Interviewer: The target is a bacterial nucleotidyltransferase domain-containing protein. What surface does our nanobody cover?

Designer: A helical face with hydrophobic and acidic side chains, plus the neighbouring strand and loops. All structures and binding effects here are computed, not measured.

Interviewer: The target sequence is: MPEIVEKIKTDLKKSLDKIYADKLKRLILFGSYARGDARSDSDMDFLVVLDIKDSELNVYDEISRMNDDVYDLVLEHEVTISVVPISEEKYQYSIMPFIVNARNEGIAA

The starting binder is: QVQLQESGGGLVQAGGSLRLSCAVSGIIIFDFQIYWYRQAPGKQRELVAIISPDGKVRYADSAKGRFTISRDNTKNTVYLQMDNLKPEDTAVYYCNAKFLILSYWGQGTQVTVSS

Predicted structure:
Amino acid sequence: MPEIVEKIKTDLKKSLDKIYADKLKRLILFGSYARGDARSDSDMDFLVVLDIKDSELNVYDEISRMNDDVYDLVLEHEVTISVVPISEEKYQYSIMPFIVNARNEGIAA
Amino acid sequence: QVQLQESGGGLVQAGGSLRLSCAVSGIIIFDFQIYWYRQAPGKQRELVAIISPDGKVRYADSAKGRFTISRDNTKNTVYLQMDNLKPEDTAVYYCNAKFLILSYWGQGTQVTVSS
Repeated sequence: MPEIVEKIKTDLKKSLDKIYADKLKRLILFGSYARGDARSDSDMDFLVVLDIKDSELNVYDEISRMNDDVYDLVLEHEVTISVVPISEEKYQYSIMPFIVNARNEGIAA
Repeated sequence: QVQLQESGGGLVQAGGSLRLSCAVSGIIIFDFQIYWYRQAPGKQRELVAIISPDGKVRYADSAKGRFTISRDNTKNTVYLQMDNLKPEDTAVYYCNAKFLILSYWGQGTQVTVSS
């Protein structure tokens, strides 16, 4: 795992722990960076698994809550970062391909 | 088919201005975060500006006070107004639209600033 990827994982985890505390269940790196086939124009993709009932989780609100910290990391490291908030229920049981891939090949932060 | 088409680049003298456009088709940008990046030959791609779906903006230090990012959701288009251009602004400029796992890039537009 490249040193910059580990730094971003650590820093993002710290930021999200401050925002969510006990509600942050998992932070999972997935996609090309987790597989090891990332290119210079690839996004770092993170699944943000939250202890929020799926029926109460508003994706737009959660992205808005994280955006300042994500943008700070993007500006600092010159790496594009995507965050995908989901419920624990969706992480555990969804058959959506990207979630299945994150469960199977994702790297916990 | 999603396409991001940058335009508005060209050759300009130092101190001049250009307005870049990123016209988007195949998706509606309403919920998308939009980024402008640039890349000069032999250098890493660098972030220039960010605009959120709700209109909040962020700029790299190199762009602050000179560049303005804006969005027009009714035209499905994002803009980068670049004022007081310097030779070091010479690069290919790319727009990028992100939402969740979705990430789309344009092909880029060349900006060349002569001294």

Numbering is sequential along each chain, and each round modifies the parent, the best design so far. What is your verdict on Y35I?

Designer: Very unfavourable; predicted binding falls sharply. The binder's Tyr35, in CDR1, only grazes target Tyr71, Val74 and Ile81, yet isoleucine leaves no reliable bound structure. Such light contacts don't explain the loss.

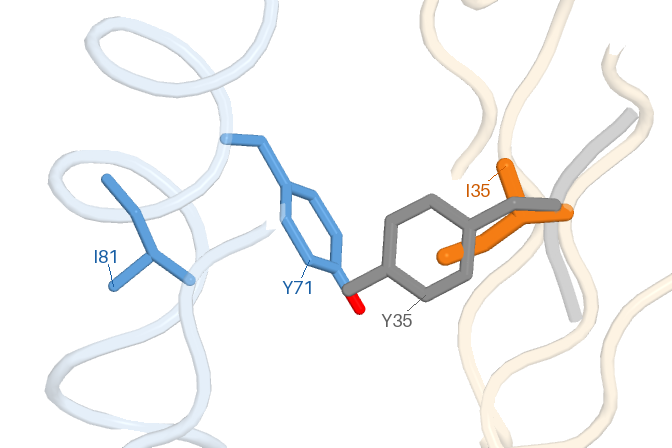
Y35I near target Tyr71 and Ile81, with the old side chain gray, the new one orange and target residues blue. Each close-up shows one of several predicted models, with close polar atoms joined by dashes; the description keeps to bonds found in a majority of the models.

Interviewer: Could K56Y give a tighter hold?

Designer: No, the predicted hold stays similar. In CDR2, lysine forms a salt bridge with target Asp68. Tyrosine instead hydrogen-bonds to it and rests against both it and Tyr71, apparently an even trade. We keep lysine.

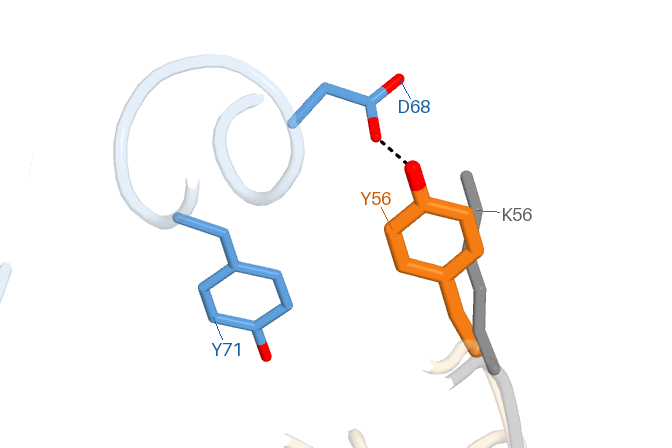
K56Y with target Asp68 and Tyr71.

Interviewer: How should I101L rank against the parent?

Designer: Level, by prediction. This CDR3 isoleucine lies against target Phe30 and Phe98. Leucine, equally hydrophobic, keeps both and adds Asp45 and Val84 without evident benefit, so isoleucine stays.

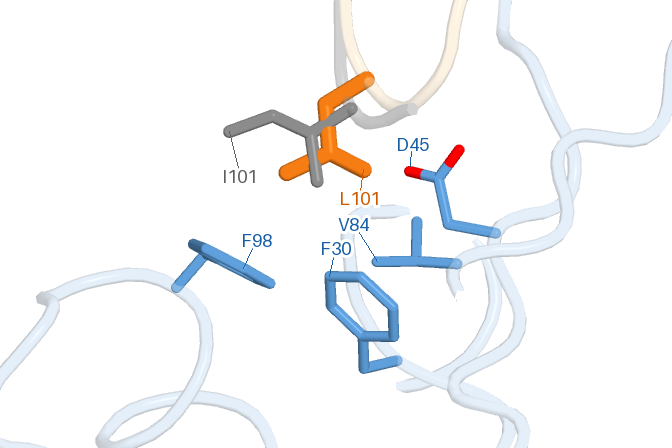
I101L with target Phe30, Asp45, Val84 and Phe98.

Interviewer: Does P53M/K56R make it bind better?

Designer: Yes, predicted binding goes up, and this becomes the parent. In CDR2, Pro53 has no lasting contact, whereas methionine reaches target Ile63. Arg56 keeps the Asp68 salt bridge and adds hydrogen bonds to Ser64's side chain and backbone. Binder Gln33 and Asp54 also gain hydrogen bonds to target Asn67 and Ser64, respectively. Neither substitution can be credited alone.

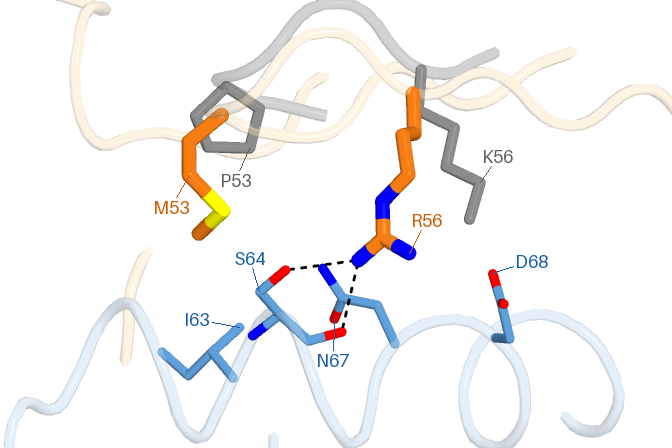
P53M/K56R with target Ile63, Ser64, Asn67 and Asp68.

Interviewer: What verdict would you give F99L?

Designer: Unfavourable; computed binding goes down. Phe99 in CDR3 sits against target Tyr60, which the smaller leucine scarcely reaches. Binder Asp31 also loses Tyr60, and Gln33 its Asn67 bond. The broad ring probably fits better, and it stays.

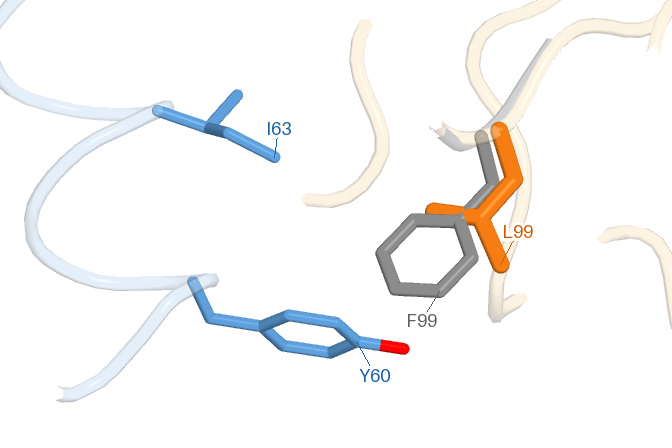
F99L with target Tyr60 and Ile63.

Interviewer: Could I101L tighten the current parent's hold?

Designer: No, the modelled hold is again similar. Leucine adds target Asp45 and Val84 to Phe30 and Phe98, while binder Gln33 loses its Asn67 bond. Either isomer seems acceptable; the parent stands.

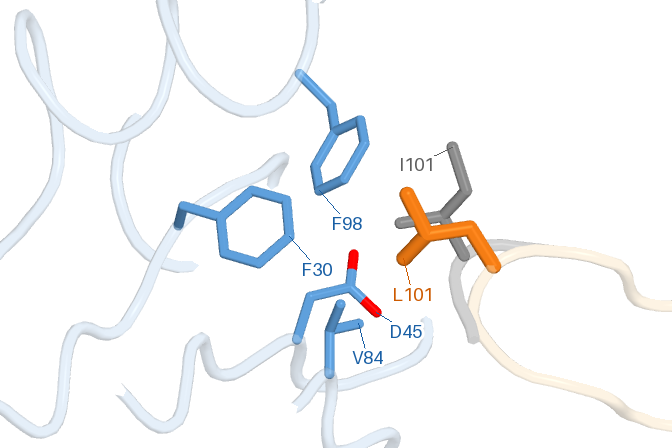
I101L with target Phe30, Asp45, Val84 and Phe98.

Interviewer: Where does Y59H rank?

Designer: Level with the parent in predicted binding, so we leave it. Both rings merely brush target Leu75, suggesting this CDR2 position is peripheral, though binder Arg58 gains contact with Asp68.

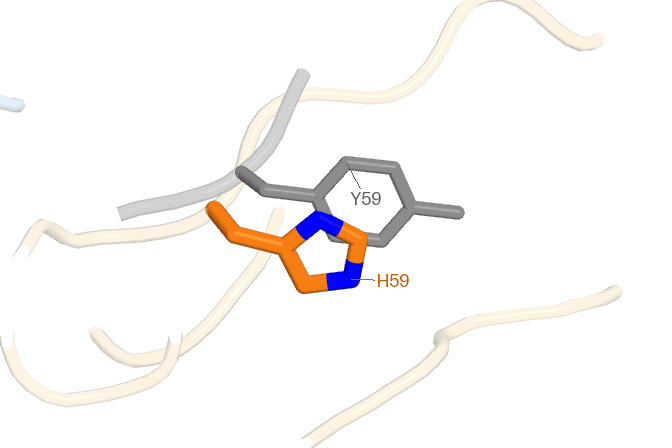
Y59H, with no target residue close enough to be drawn.

Interviewer: Does I50N/L100Y improve binding?

Designer: No, it is predicted to bind far worse. In the parent, Ile50 in CDR2 touches target Tyr71, and Leu100 in CDR3 touches Val59 and Val84. The variant cannot be placed with confidence. Adding polar groups at hydrophobic contacts may be costly, but either substitution could be responsible.

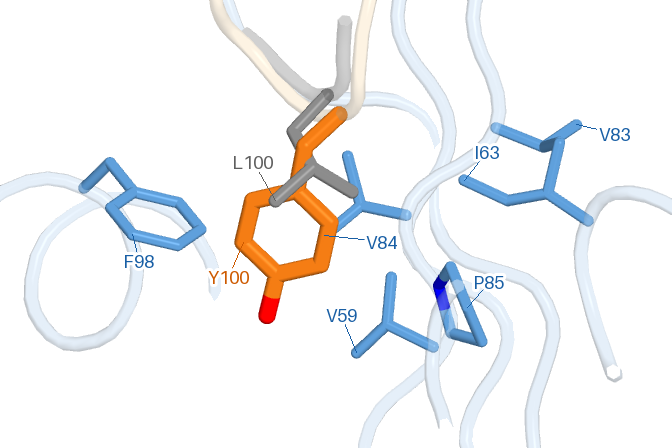
L100Y, from I50N/L100Y, with target Val59, Ile63, Val83, Val84, Pro85 and Phe98.

Interviewer: Your verdict on Q33L/F99I?

Designer: Very unfavourable; expected binding drops steeply, with no dependable complex. Gln33 in CDR1 lies against target Tyr71 and hydrogen-bonds to it and Asn67, bonds leucine's side chain cannot make. Isoleucine also removes the ring facing target Tyr60. The two effects can't be separated.

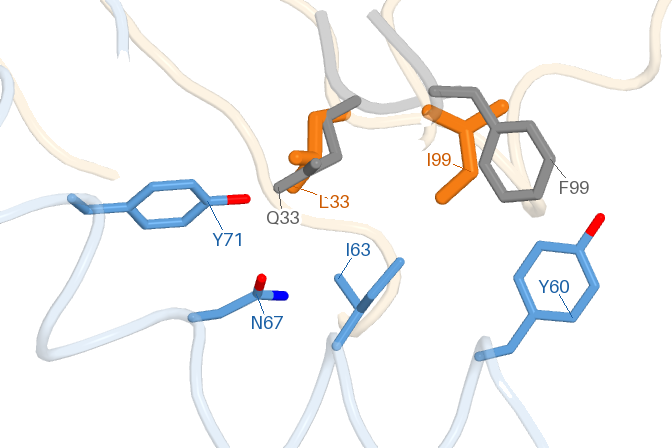
Q33L/F99I with target Tyr60, Ile63, Asn67 and Tyr71.

Interviewer: Could N96I give a firmer grip?

Designer: No, the predicted grip stays similar, and the parent remains. Neither residue at this CDR3 position steadily contacts the target. Binder Arg45 gains a hydrogen bond to target Ser40's backbone and Lys98 one to Ser82, while Gln33 loses its Asn67 bond.

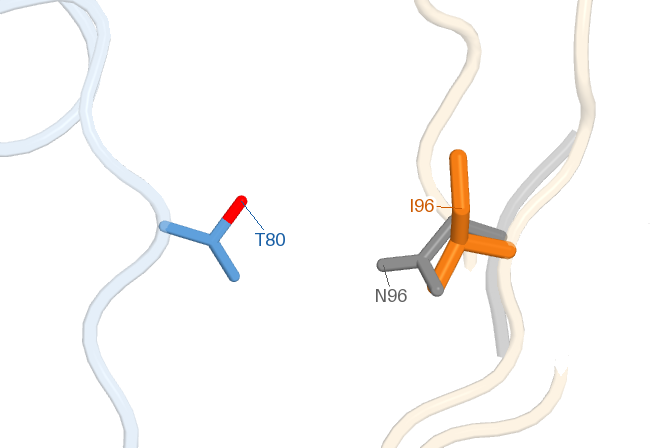
N96I near target Thr80.

Interviewer: How does F99E rank?

Designer: Far below the parent in the predictions, with no trustworthy binding arrangement. It replaces the ring against target Tyr60 with a negative charge, which presumably suits that hydrophobic patch poorly.

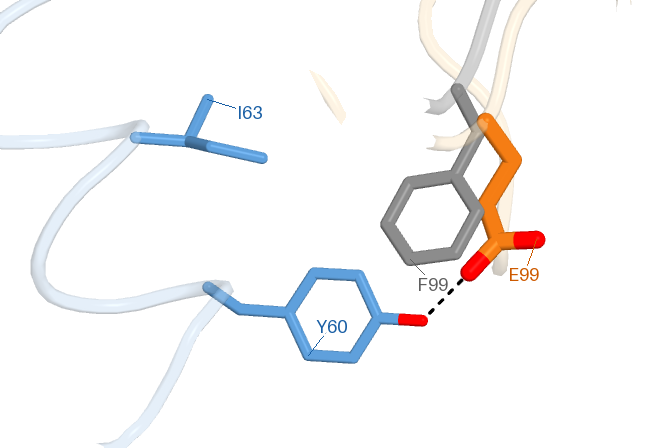
F99E with target Tyr60 and Ile63.

Interviewer: Does L100W make it bind better?

Designer: Yes, predicted binding rises greatly, making this the parent. Leucine touches target Val59 and Val84; tryptophan also reaches Ile63, Pro85, Met96 and Phe98, and hydrogen-bonds to Pro85's backbone. Binder Met53 gains contact with Ser64, and Phe99 with Val59. The large indole likely fills a hydrophobic pocket, outweighing hydrogen bonds lost by binder Gln33, Leu47 and Asp54.

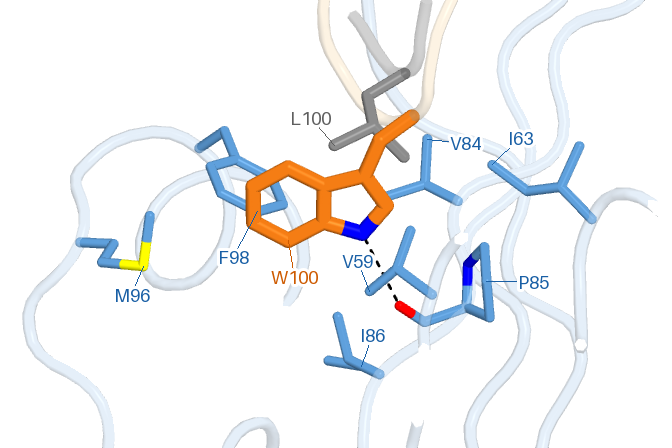
L100W with target Val59, Ile63, Val84, Pro85, Ile86, Met96 and Phe98.

Interviewer: What verdict does K98Y get?

Designer: Very unfavourable; modelled binding falls a long way. Lys98 in CDR3 forms a salt bridge with target Asp43 and touches Thr80. Tyrosine instead meets Ser82 and hydrogen-bonds to Val83's backbone, while binder Ser103 loses its Asp43 bond. New hydrogen bonds here and elsewhere apparently can't replace the charge pair.

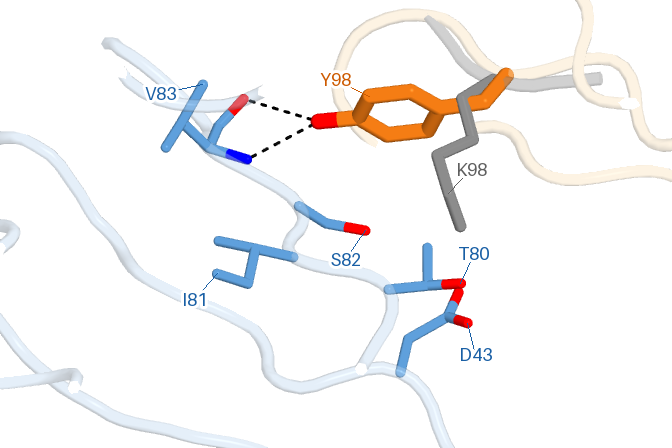
K98Y with target Asp43, Thr80, Ile81, Ser82 and Val83.

Interviewer: Could S52M tighten the hold?

Designer: No, the predicted hold is much looser. Ser52 in CDR2 nestles against target Tyr71, while methionine contacts Asn67 instead. Binder Leu47 gains Val74, but Met53 loses Ser64 and Ser103 its Asp43 bond, suggesting the extra bulk shifts the interface.

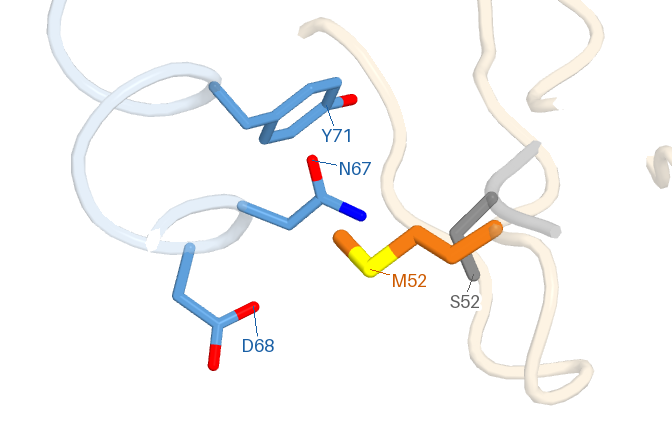
S52M with target Asn67, Asp68 and Tyr71.

Interviewer: How should R58I be ranked?

Designer: Far below the parent, by computation. Arg58 in CDR2 lies along target Tyr71 and Leu75 and forms a salt bridge with Asp72. Isoleucine yields no convincing complex, plausibly because it lacks both reach and charge.

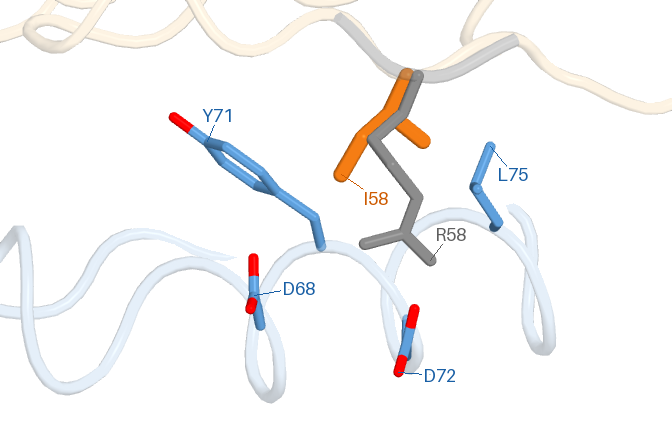
R58I with target Asp68, Tyr71, Asp72 and Leu75.

Interviewer: Does S52K improve binding?

Designer: No, it is predicted to bind much worse. Lysine keeps serine's contact with target Tyr71 and adds a salt bridge to Asp68, and binder Tyr35 and Leu47 gain contacts. But Met53 loses Ser64 and Arg58 loses Tyr71. As with methionine, a long side chain seems to crowd its neighbours.

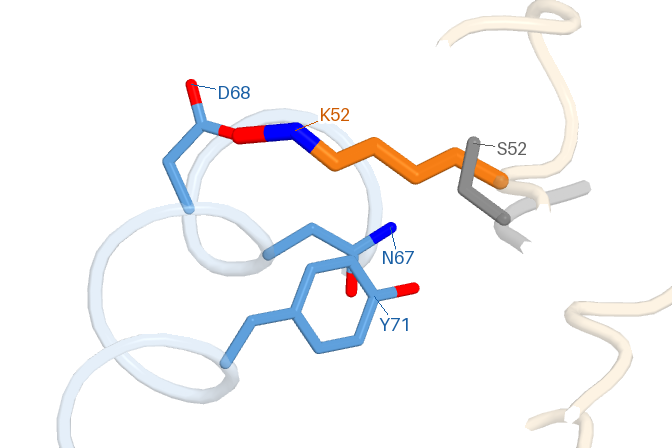
S52K with target Asn67, Asp68 and Tyr71.

Interviewer: And your verdict on K98R?

Designer: Favourable; predicted binding goes up, and we carry it forward. Arginine keeps the salt bridge to target Asp43, though the Thr80 contact and binder Ser103's Asp43 bond disappear. Binder Glu46 also no longer sits near target Glu78. Less repulsion may help, but the contacts don't settle the cause.

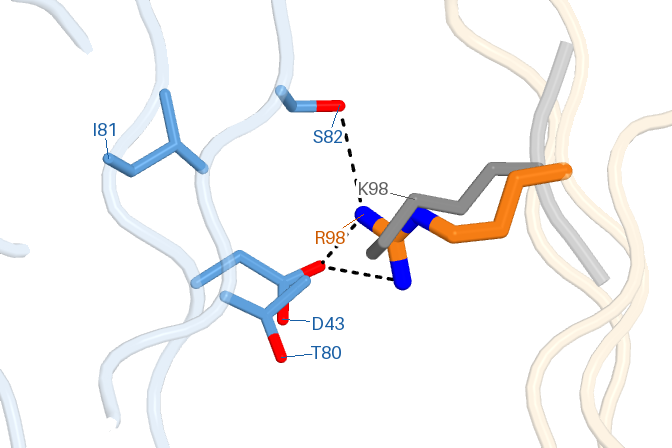
K98R with target Asp43, Thr80, Ile81 and Ser82.

Interviewer: Which design is best overall?

Designer: The one carrying P53M/K56R/K98R/L100W, with a confidently modelled interface and far better predicted binding than the start: QVQLQESGGGLVQAGGSLRLSCAVSGIIIFDFQIYWYRQAPGKQRELVAIISMDGRVRYADSAKGRFTISRDNTKNTVYLQMDNLKPEDTAVYYCNARFWILSYWGQGTQVTVSS

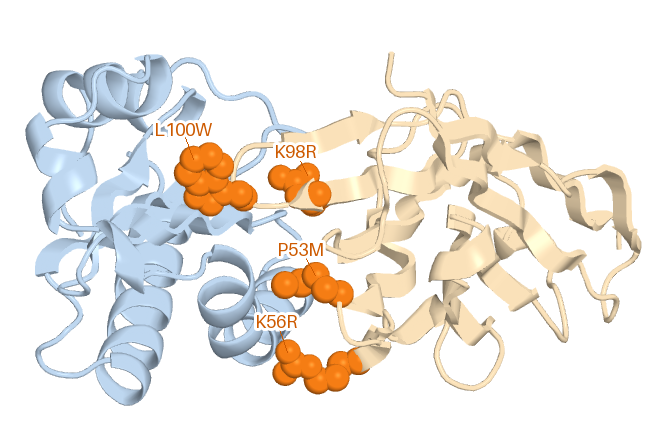
The final complex, target pale blue and binder pale orange, with side chains that differ from the start as orange spheres.

Interviewer: So what does this target want from a binder?

Designer: The predictions favour a hydrophobic CDR3 tip: tryptophan at 100 in the pocket around target Val59, Val84 and Phe98, phenylalanine at 99 against Tyr60, and isoleucine or leucine at 101. Around it they favour positive charges, with Arg98 facing target Asp43 and Arg58 facing Asp68 and Asp72. Met53 and Arg56, supported only as a pair, cover target Ile63, Ser64 and Asp68.

Near target Tyr71, they favour keeping the binder's small Ser52 and its Tyr35, and, less certainly, Gln33 and Ile50. Avoid long side chains at 52, smaller or acidic ones at 99, and losing the charge at 58 or 98. Extra contacts alone don't guarantee better predicted binding, especially when they disturb the neighbours.